# Designing a minibinder against a DUF1441 family protein from Geminicoccus

The surface that the binder covered on this Geminicoccus DUF1441 family protein was built from two helical stretches and a neighboring loop. Aliphatic side chains and a tryptophan made much of it hydrophobic, with charged and polar groups alongside. All structures and binding outcomes here were predictions from modeled complexes, and none was measured.

Target sequence: MSRTSWSINALATEFQLDRRTVGKRLEGVVPVDLGPDGSPRWSMVDAAPALLNPREPRSAPTRPPPEGAEILTKIPNDVQAGFVIALLDLMTNGKPYIGGALMASGLSLEQAKRGAAHVHVALMSFADRAARNLGIPPWVQQEEPSWIPVDKIQEPDWKGLAAFAKQERAKAAPKVA

Starting binder sequence: MMSREERIEELRDFLREVEGFDGSIRELIRSYIESLLSYEDDEELREGLKFLSFVIKFFKRRS

The 63-residue binder had three helices and met the target with helix 2, helix 3 and the loop between them. From helix 2, I25, L28 and Y32 lay along the target's I85, L88, M91 and T92. From helix 3, F51, F54, F58 and F59 covered a patch including the target's V84, L87, I136 and W139. The binder's E40 and E44 formed salt bridges with the target's K113 and K95, respectively.

Each round mutated the best design so far and was compared with it. All mutations were in the binder.

## Where helices 2 and 3 met the target

Round 1 combined S31->N in helix 2 with R46->V and E47->F in helix 3, and the variant scored about level with the starting design. N31 only grazed the target's T92, as serine had. V46 reached the target's E144, whereas arginine had no lasting partner, and F47 extended the glutamate's contact with target V121 to M124 and V140. The binder shifted, bringing its L37 against target L161 and letting its K50 hydrogen-bond to the backbone of target V140. These added contacts brought no predicted gain, and the mutations were dropped.

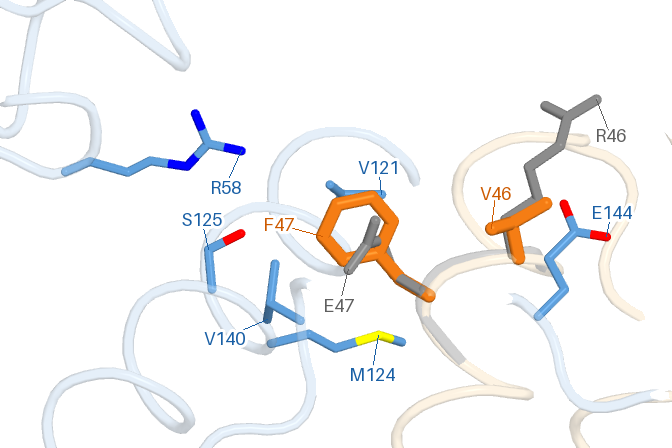
E47->F and R46->V are shown near target V121, M124, V140 and E144, with old side chains in gray, new ones in orange and target residues in blue. In every panel, a dashed line is a polar contact in that particular model; only those that persist from model to model count as bonds in the text.

Round 2 made L28->K in helix 2, which was predicted to bind better. Leucine had rested against the target's L88. In a shifted pose, lysine kept that contact, added target I85 and formed a salt bridge with target D89. Lysine carries its charge at the end of a long hydrocarbon stem, which probably suited a spot where hydrophobic surface bordered an acid. This variant became the best design so far.

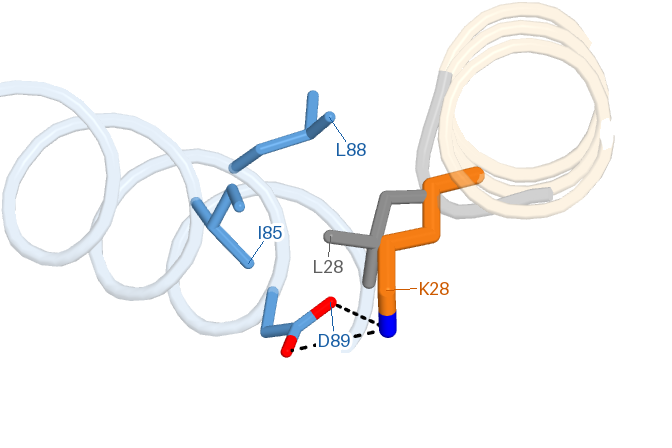
L28->K is shown with target I85, L88 and D89.

In round 3, L37->M in helix 2 came with F51->M and F59->E in helix 3. The result was expected to be a far weaker binder and was discarded. Beforehand, L37 had made no stable contact, F51 had sat against the target's L87, L88, M91 and W139, and F59 had covered target V84 and I85. The variant could not be placed reliably, so its contacts were unknown. Removing aromatic rings and putting a charge beside hydrophobic residues were plausible costs, but their effects could not be separated.

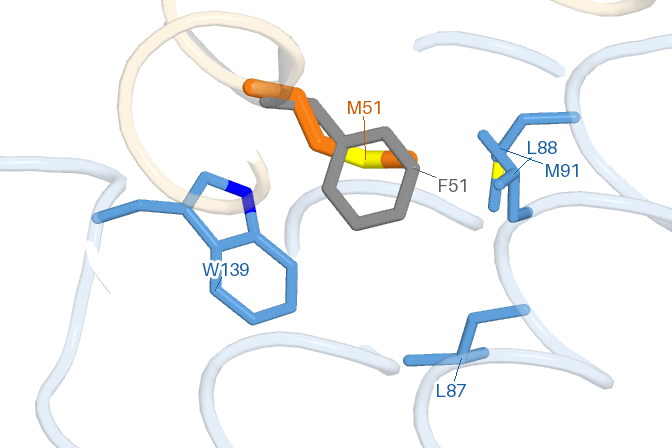
F51->M is overlaid on the earlier pose beside target L87, L88, M91 and W139.

Round 4 tried I25->Q in helix 2, and it scored far below the best design so far. Isoleucine had leaned on the target's I85, while the glutamine variant yielded no trustworthy complex. A polar amide is a poor substitute for a branched hydrocarbon, so this small hydrophobic contact may have mattered more than its size suggested. I25 stayed.

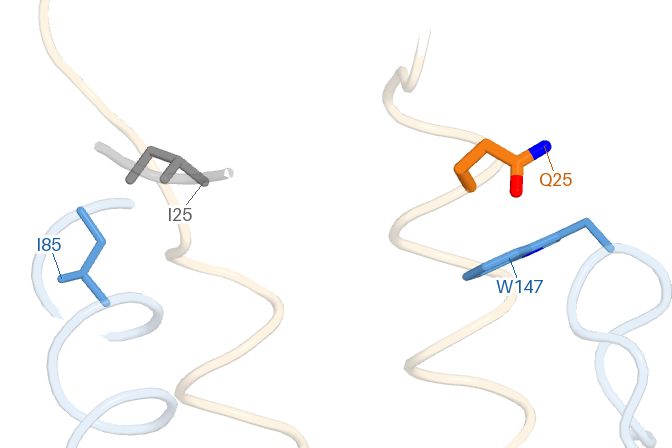
I25->Q is overlaid on the earlier pose near target I85 and W147.

Round 5 brought together Y32->F and S35->L in helix 2 and K57->D in helix 3, and the variant was predicted to bind worse. F32 retained the tyrosine's contacts with target L88, M91 and T92. L35 settled against target T92, where serine had only brushed M91 and T92, and position 57 had no regular partner in either form. The binder moved, and its V55 lost contact with target L88. These contacts did not single out a cause, and none of the mutations was kept.

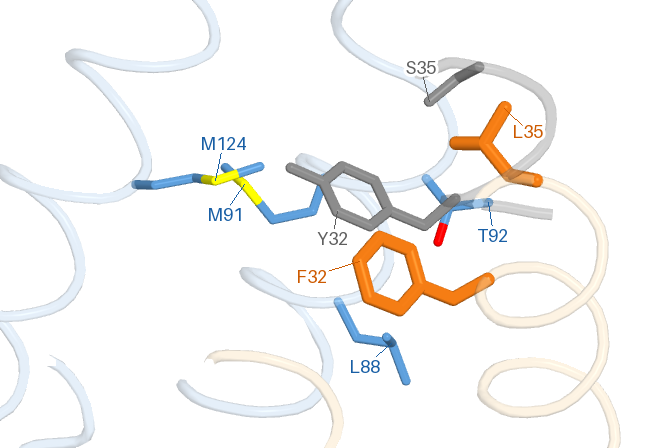
Y32->F and S35->L are shown with target L88, M91, T92 and M124.

With F54->V in helix 3, round 6 gave a design expected to be a weaker binder. Phenylalanine had spanned V84 on the target's helix and I136 and W139 on its loop. No dependable pose emerged with valine, whose short, branched side chain probably could not cross that gap and is also less favorable in a helix. The mutation was set aside.

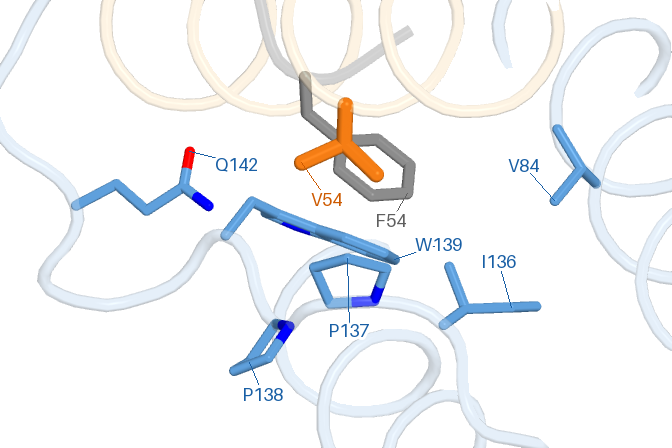
F54->V is shown among target V84, I136, P137 and W139.

## The binder's connecting loop and its flanking helices

Round 7 combined R4->M in helix 1, L36->S in helix 2 and Y39->F in the connecting loop, and it scored below the best design so far. Of the original residues, only Y39 had consistently touched the target, at H120. The variant's placement was uncertain. Losing the tyrosine hydroxyl may have mattered, or serine may have supported the binder's fold less well than leucine. All three mutations were dropped.

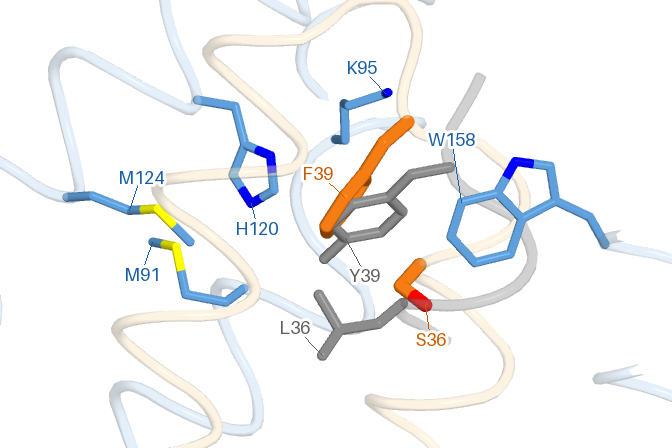
Y39->F and L36->S are shown with target M91, K95, H120 and M124.

Round 8 made E44->Q early in helix 3, giving a variant predicted to bind worse. Glutamate had lain against the target's K95, A117 and H120, with a salt bridge to K95 and a hydrogen bond to H120. Glutamine touched target A117 and V121 but made neither polar interaction, and as the pose shifted, the binder's E43 left target V121. Because the two side chains are nearly the same size, the missing negative charge was the likely cause. E44 was retained.

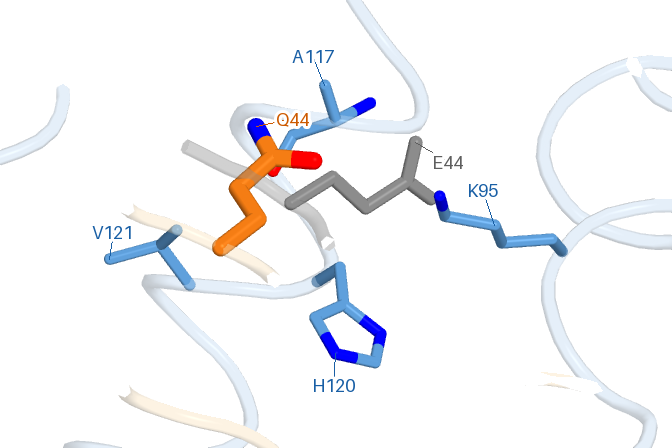
E44->Q is shown with target K95, A117, H120 and V121.

In round 9, S3->A near the N terminus, L11->V in helix 1 and K50->I in helix 3 together produced what was expected to be a weaker binder. S3 and L11 had no persistent target contacts, and K50 had only skimmed the target's W139, V140 and Q142. With no reliable pose for the variant, the contacts left this result unexplained. The mutations were not carried forward.

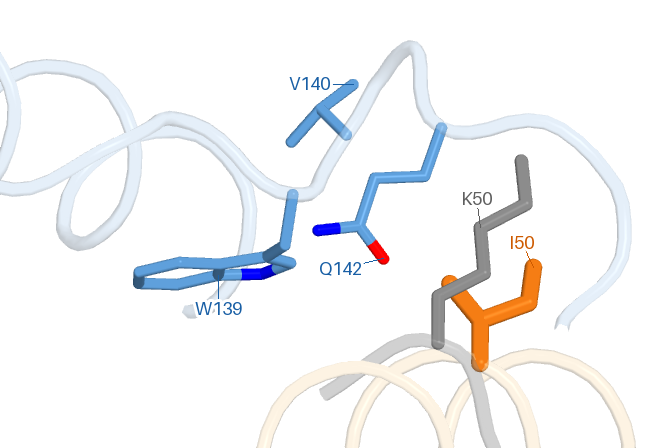
K50->I is overlaid on the earlier pose beside target W139, V140 and Q142.

Round 10 changed helix 2 with I25->G, S31->K and Y32->W. This variant was predicted to bind far worse and was discarded. I25 had contacted the target's I85, S31 had lightly touched target T92, and Y32 had covered target L88, M91 and T92; their replacements could not be located with confidence. Glycine removes the side chain and tends to destabilize helices, and a cost from losing I25 would agree with round 4. The bulkier tryptophan or the new charge could also have contributed.

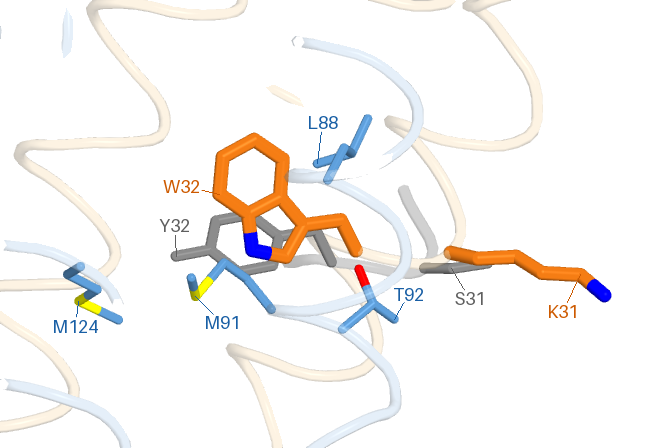
Y32->W and S31->K are overlaid on the earlier pose near target L88, M91, T92 and M124.

## The target's loop around W139

Round 11 joined G20->A in helix 1 to E47->Y and F54->M in helix 3, and the variant scored far above the best design so far. E47 had made only glancing contact with the target's V121 and M124, whereas tyrosine lay against both and reached V140 and P145 in the target's loop. M54 preserved the contacts with target V84, I136 and W139 and added P137. Position 20 had no regular target partner before or after.

The binder also shifted. Its K50 gained contact with target W139, its F51 exchanged target M91 for M124, and its K28 and V55 drew away from target L88. Tyrosine plausibly covered the hydrophobic surface better than glutamate, methionine offered reach that valine had lacked, and alanine may have steadied helix 1. No single mutation could take the credit, especially as an aromatic residue at position 47 had been part of the neutral combination in round 1. All three were carried forward.

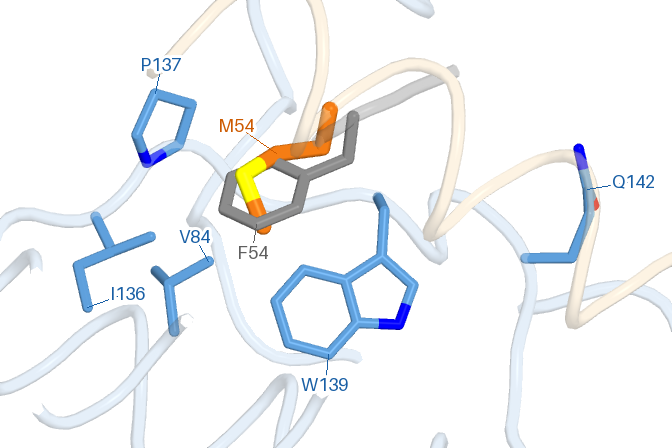
F54->M is shown with target V84, I136, P137, W139 and Q142.

Round 12 introduced K50->Q in helix 3, and the design was expected to be a stronger binder. Lysine had rested on the target's W139. Glutamine held that contact, added target Q141 and hydrogen-bonded to target Q142, which the binder's Y47 now touched as well. An amide can both donate and accept hydrogen bonds, which likely suited this polar stretch of the loop. The variant became the best design so far.

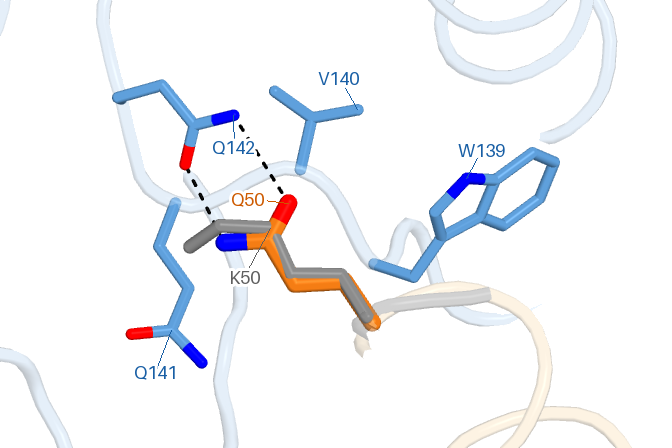
K50->Q is shown with target W139, V140, Q141 and Q142.

## Helix 1 and the face opposite the target's V84 to T92

Round 13 tested R16->I in helix 1, with essentially no change in predicted binding. Neither side chain had a lasting contact with the target, which probably explained why so different a residue was tolerated. The mutation was not adopted.

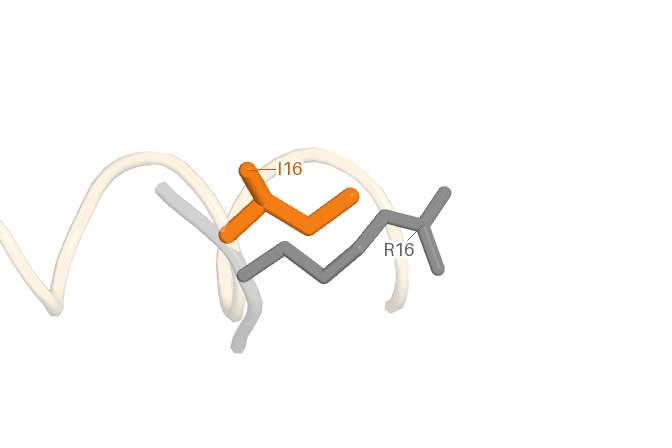
R16->I is shown with no target residue near enough to be drawn.

In round 14, S31->R in helix 2 scored about the same as the best design so far. Serine and arginine both just brushed the target's T92, so the extra length and charge apparently found no useful partner. S31 remained.

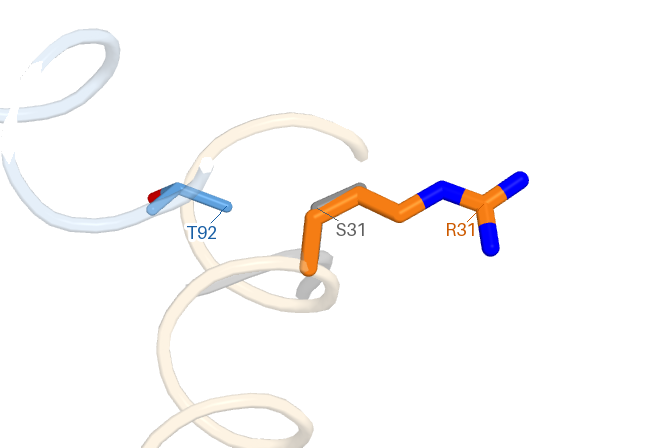
S31->R is shown beside target T92.

Round 15 made V55->I in helix 3, and the variant was predicted to bind about equally well. Like valine, isoleucine came only into marginal contact with the target's V84 and L88. An extra carbon seemed too little to tighten the fit, and V55 was kept.

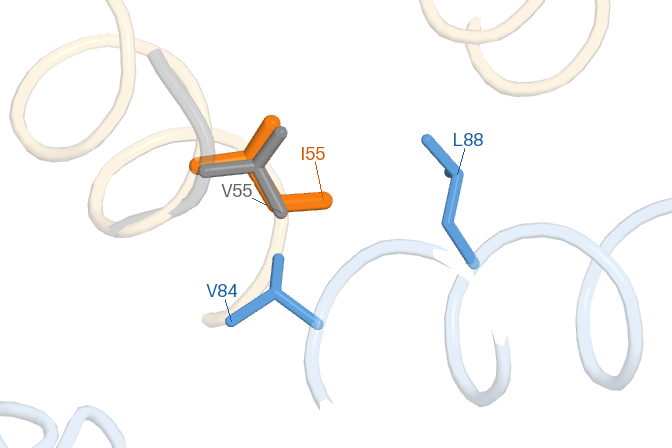
V55->I is shown with target V84 and L88.

Round 16 placed F51->R in helix 3, giving what was expected to be a far weaker binder. Phenylalanine had nestled among the target's L87, L88, M124 and W139, and the arginine variant had no well-defined pose. Burying a charge in such a hydrophobic site would strip away its water without supplying an acidic partner, a likely reason for the decline. F51 stayed.

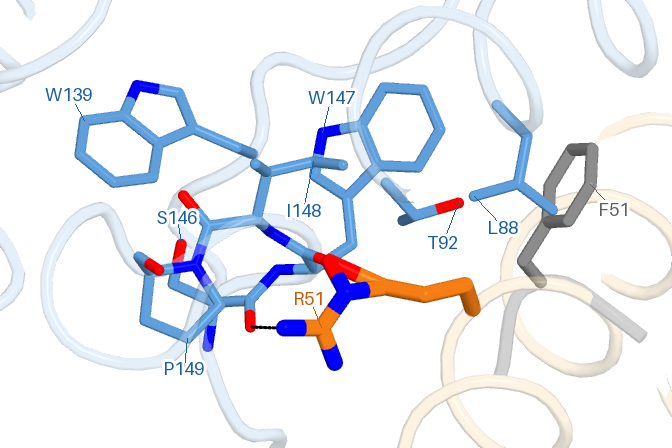
F51->R is shown with target L88, T92, W139 and W147.

## The site at the target's K95 and H120

With E44->R in helix 3, round 17 scored far below the best design so far. Glutamate had paired with the target's K95, hydrogen-bonded to H120 and lain against A117 and H120. The new contacts could not be modeled reliably, but a larger, positive side chain would probably crowd the site and repel the target's lysine. The mutation was rejected.

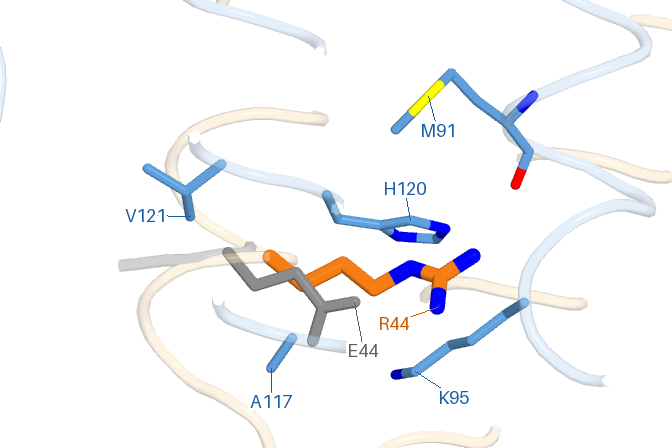
E44->R is overlaid on the earlier pose near target K95, A117, H120 and V121.

Round 18 tried E44->H, which was predicted to bind far worse. Histidine kept the contacts with target A117 and H120, including the hydrogen bond, but lost the salt bridge to target K95. Elsewhere, the binder's S35 met target T92 and its R62 formed a salt bridge with target D78, without making up the difference. Glutamine, arginine and histidine all lack glutamate's negative charge, which pointed to the pairing with target K95 as the important feature. E44 was kept.

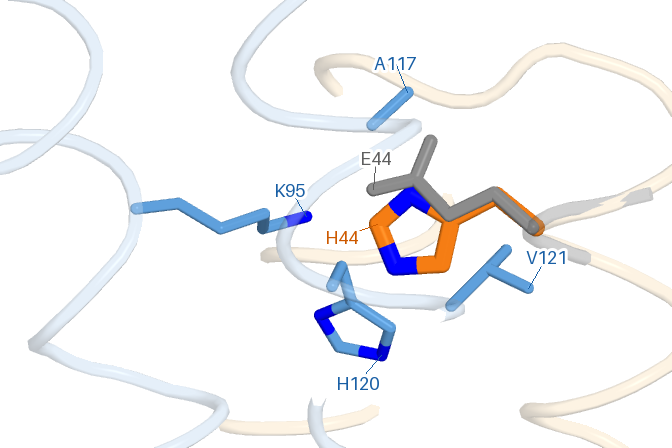
E44->H is shown with target K95, A117, H120 and V121.

## The interface as a whole

The best design overall came from round 12 and carried G20->A, L28->K, E47->Y, K50->Q and F54->M. It was predicted to bind far better than the starting design, and its interface was modeled with confidence.

Final binder sequence: MMSREERIEELRDFLREVEAFDGSIREKIRSYIESLLSYEDDEELRYGLQFLSMVIKFFKRRS

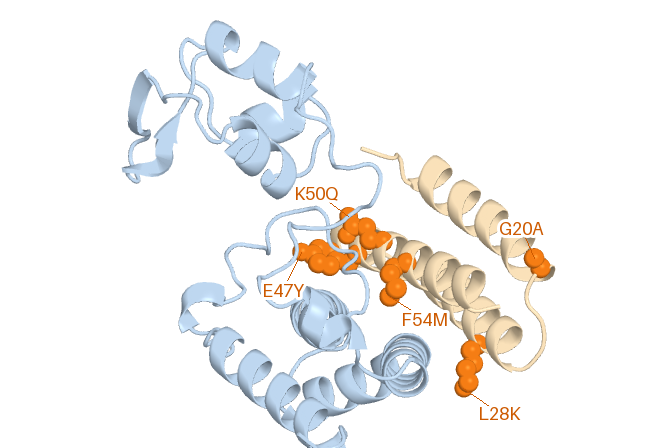
The final complex is shown with the target in pale blue, the binder in pale orange and the side chains that differ from the start as orange spheres.

The predictions favored a hydrophobic center, with the binder's I25 against target I85 and its F51 among target L87, L88, M124 and W139. Binder position 54 suited a long nonpolar side chain, such as methionine or phenylalanine, able to reach the target's loop. Tyrosine at binder position 47 belonged to the most successful combination, although it was never tested alone. The binder's Y32, F58 and F59 completed this surface, with their individual contributions also untested.

Around that center, the predictions favored polar side chains with specific partners: glutamate at binder position 44 for target K95 and H120, lysine at 28 for target D89, and glutamine at 50 for target Q142. They disfavored removing the negative charge at binder position 44, putting a polar residue at 25 or a positive charge at 51, and shortening 54 to valine. The single mutations at binder positions 16, 31 and 55, which had little or no contact with the target, offered no predicted benefit.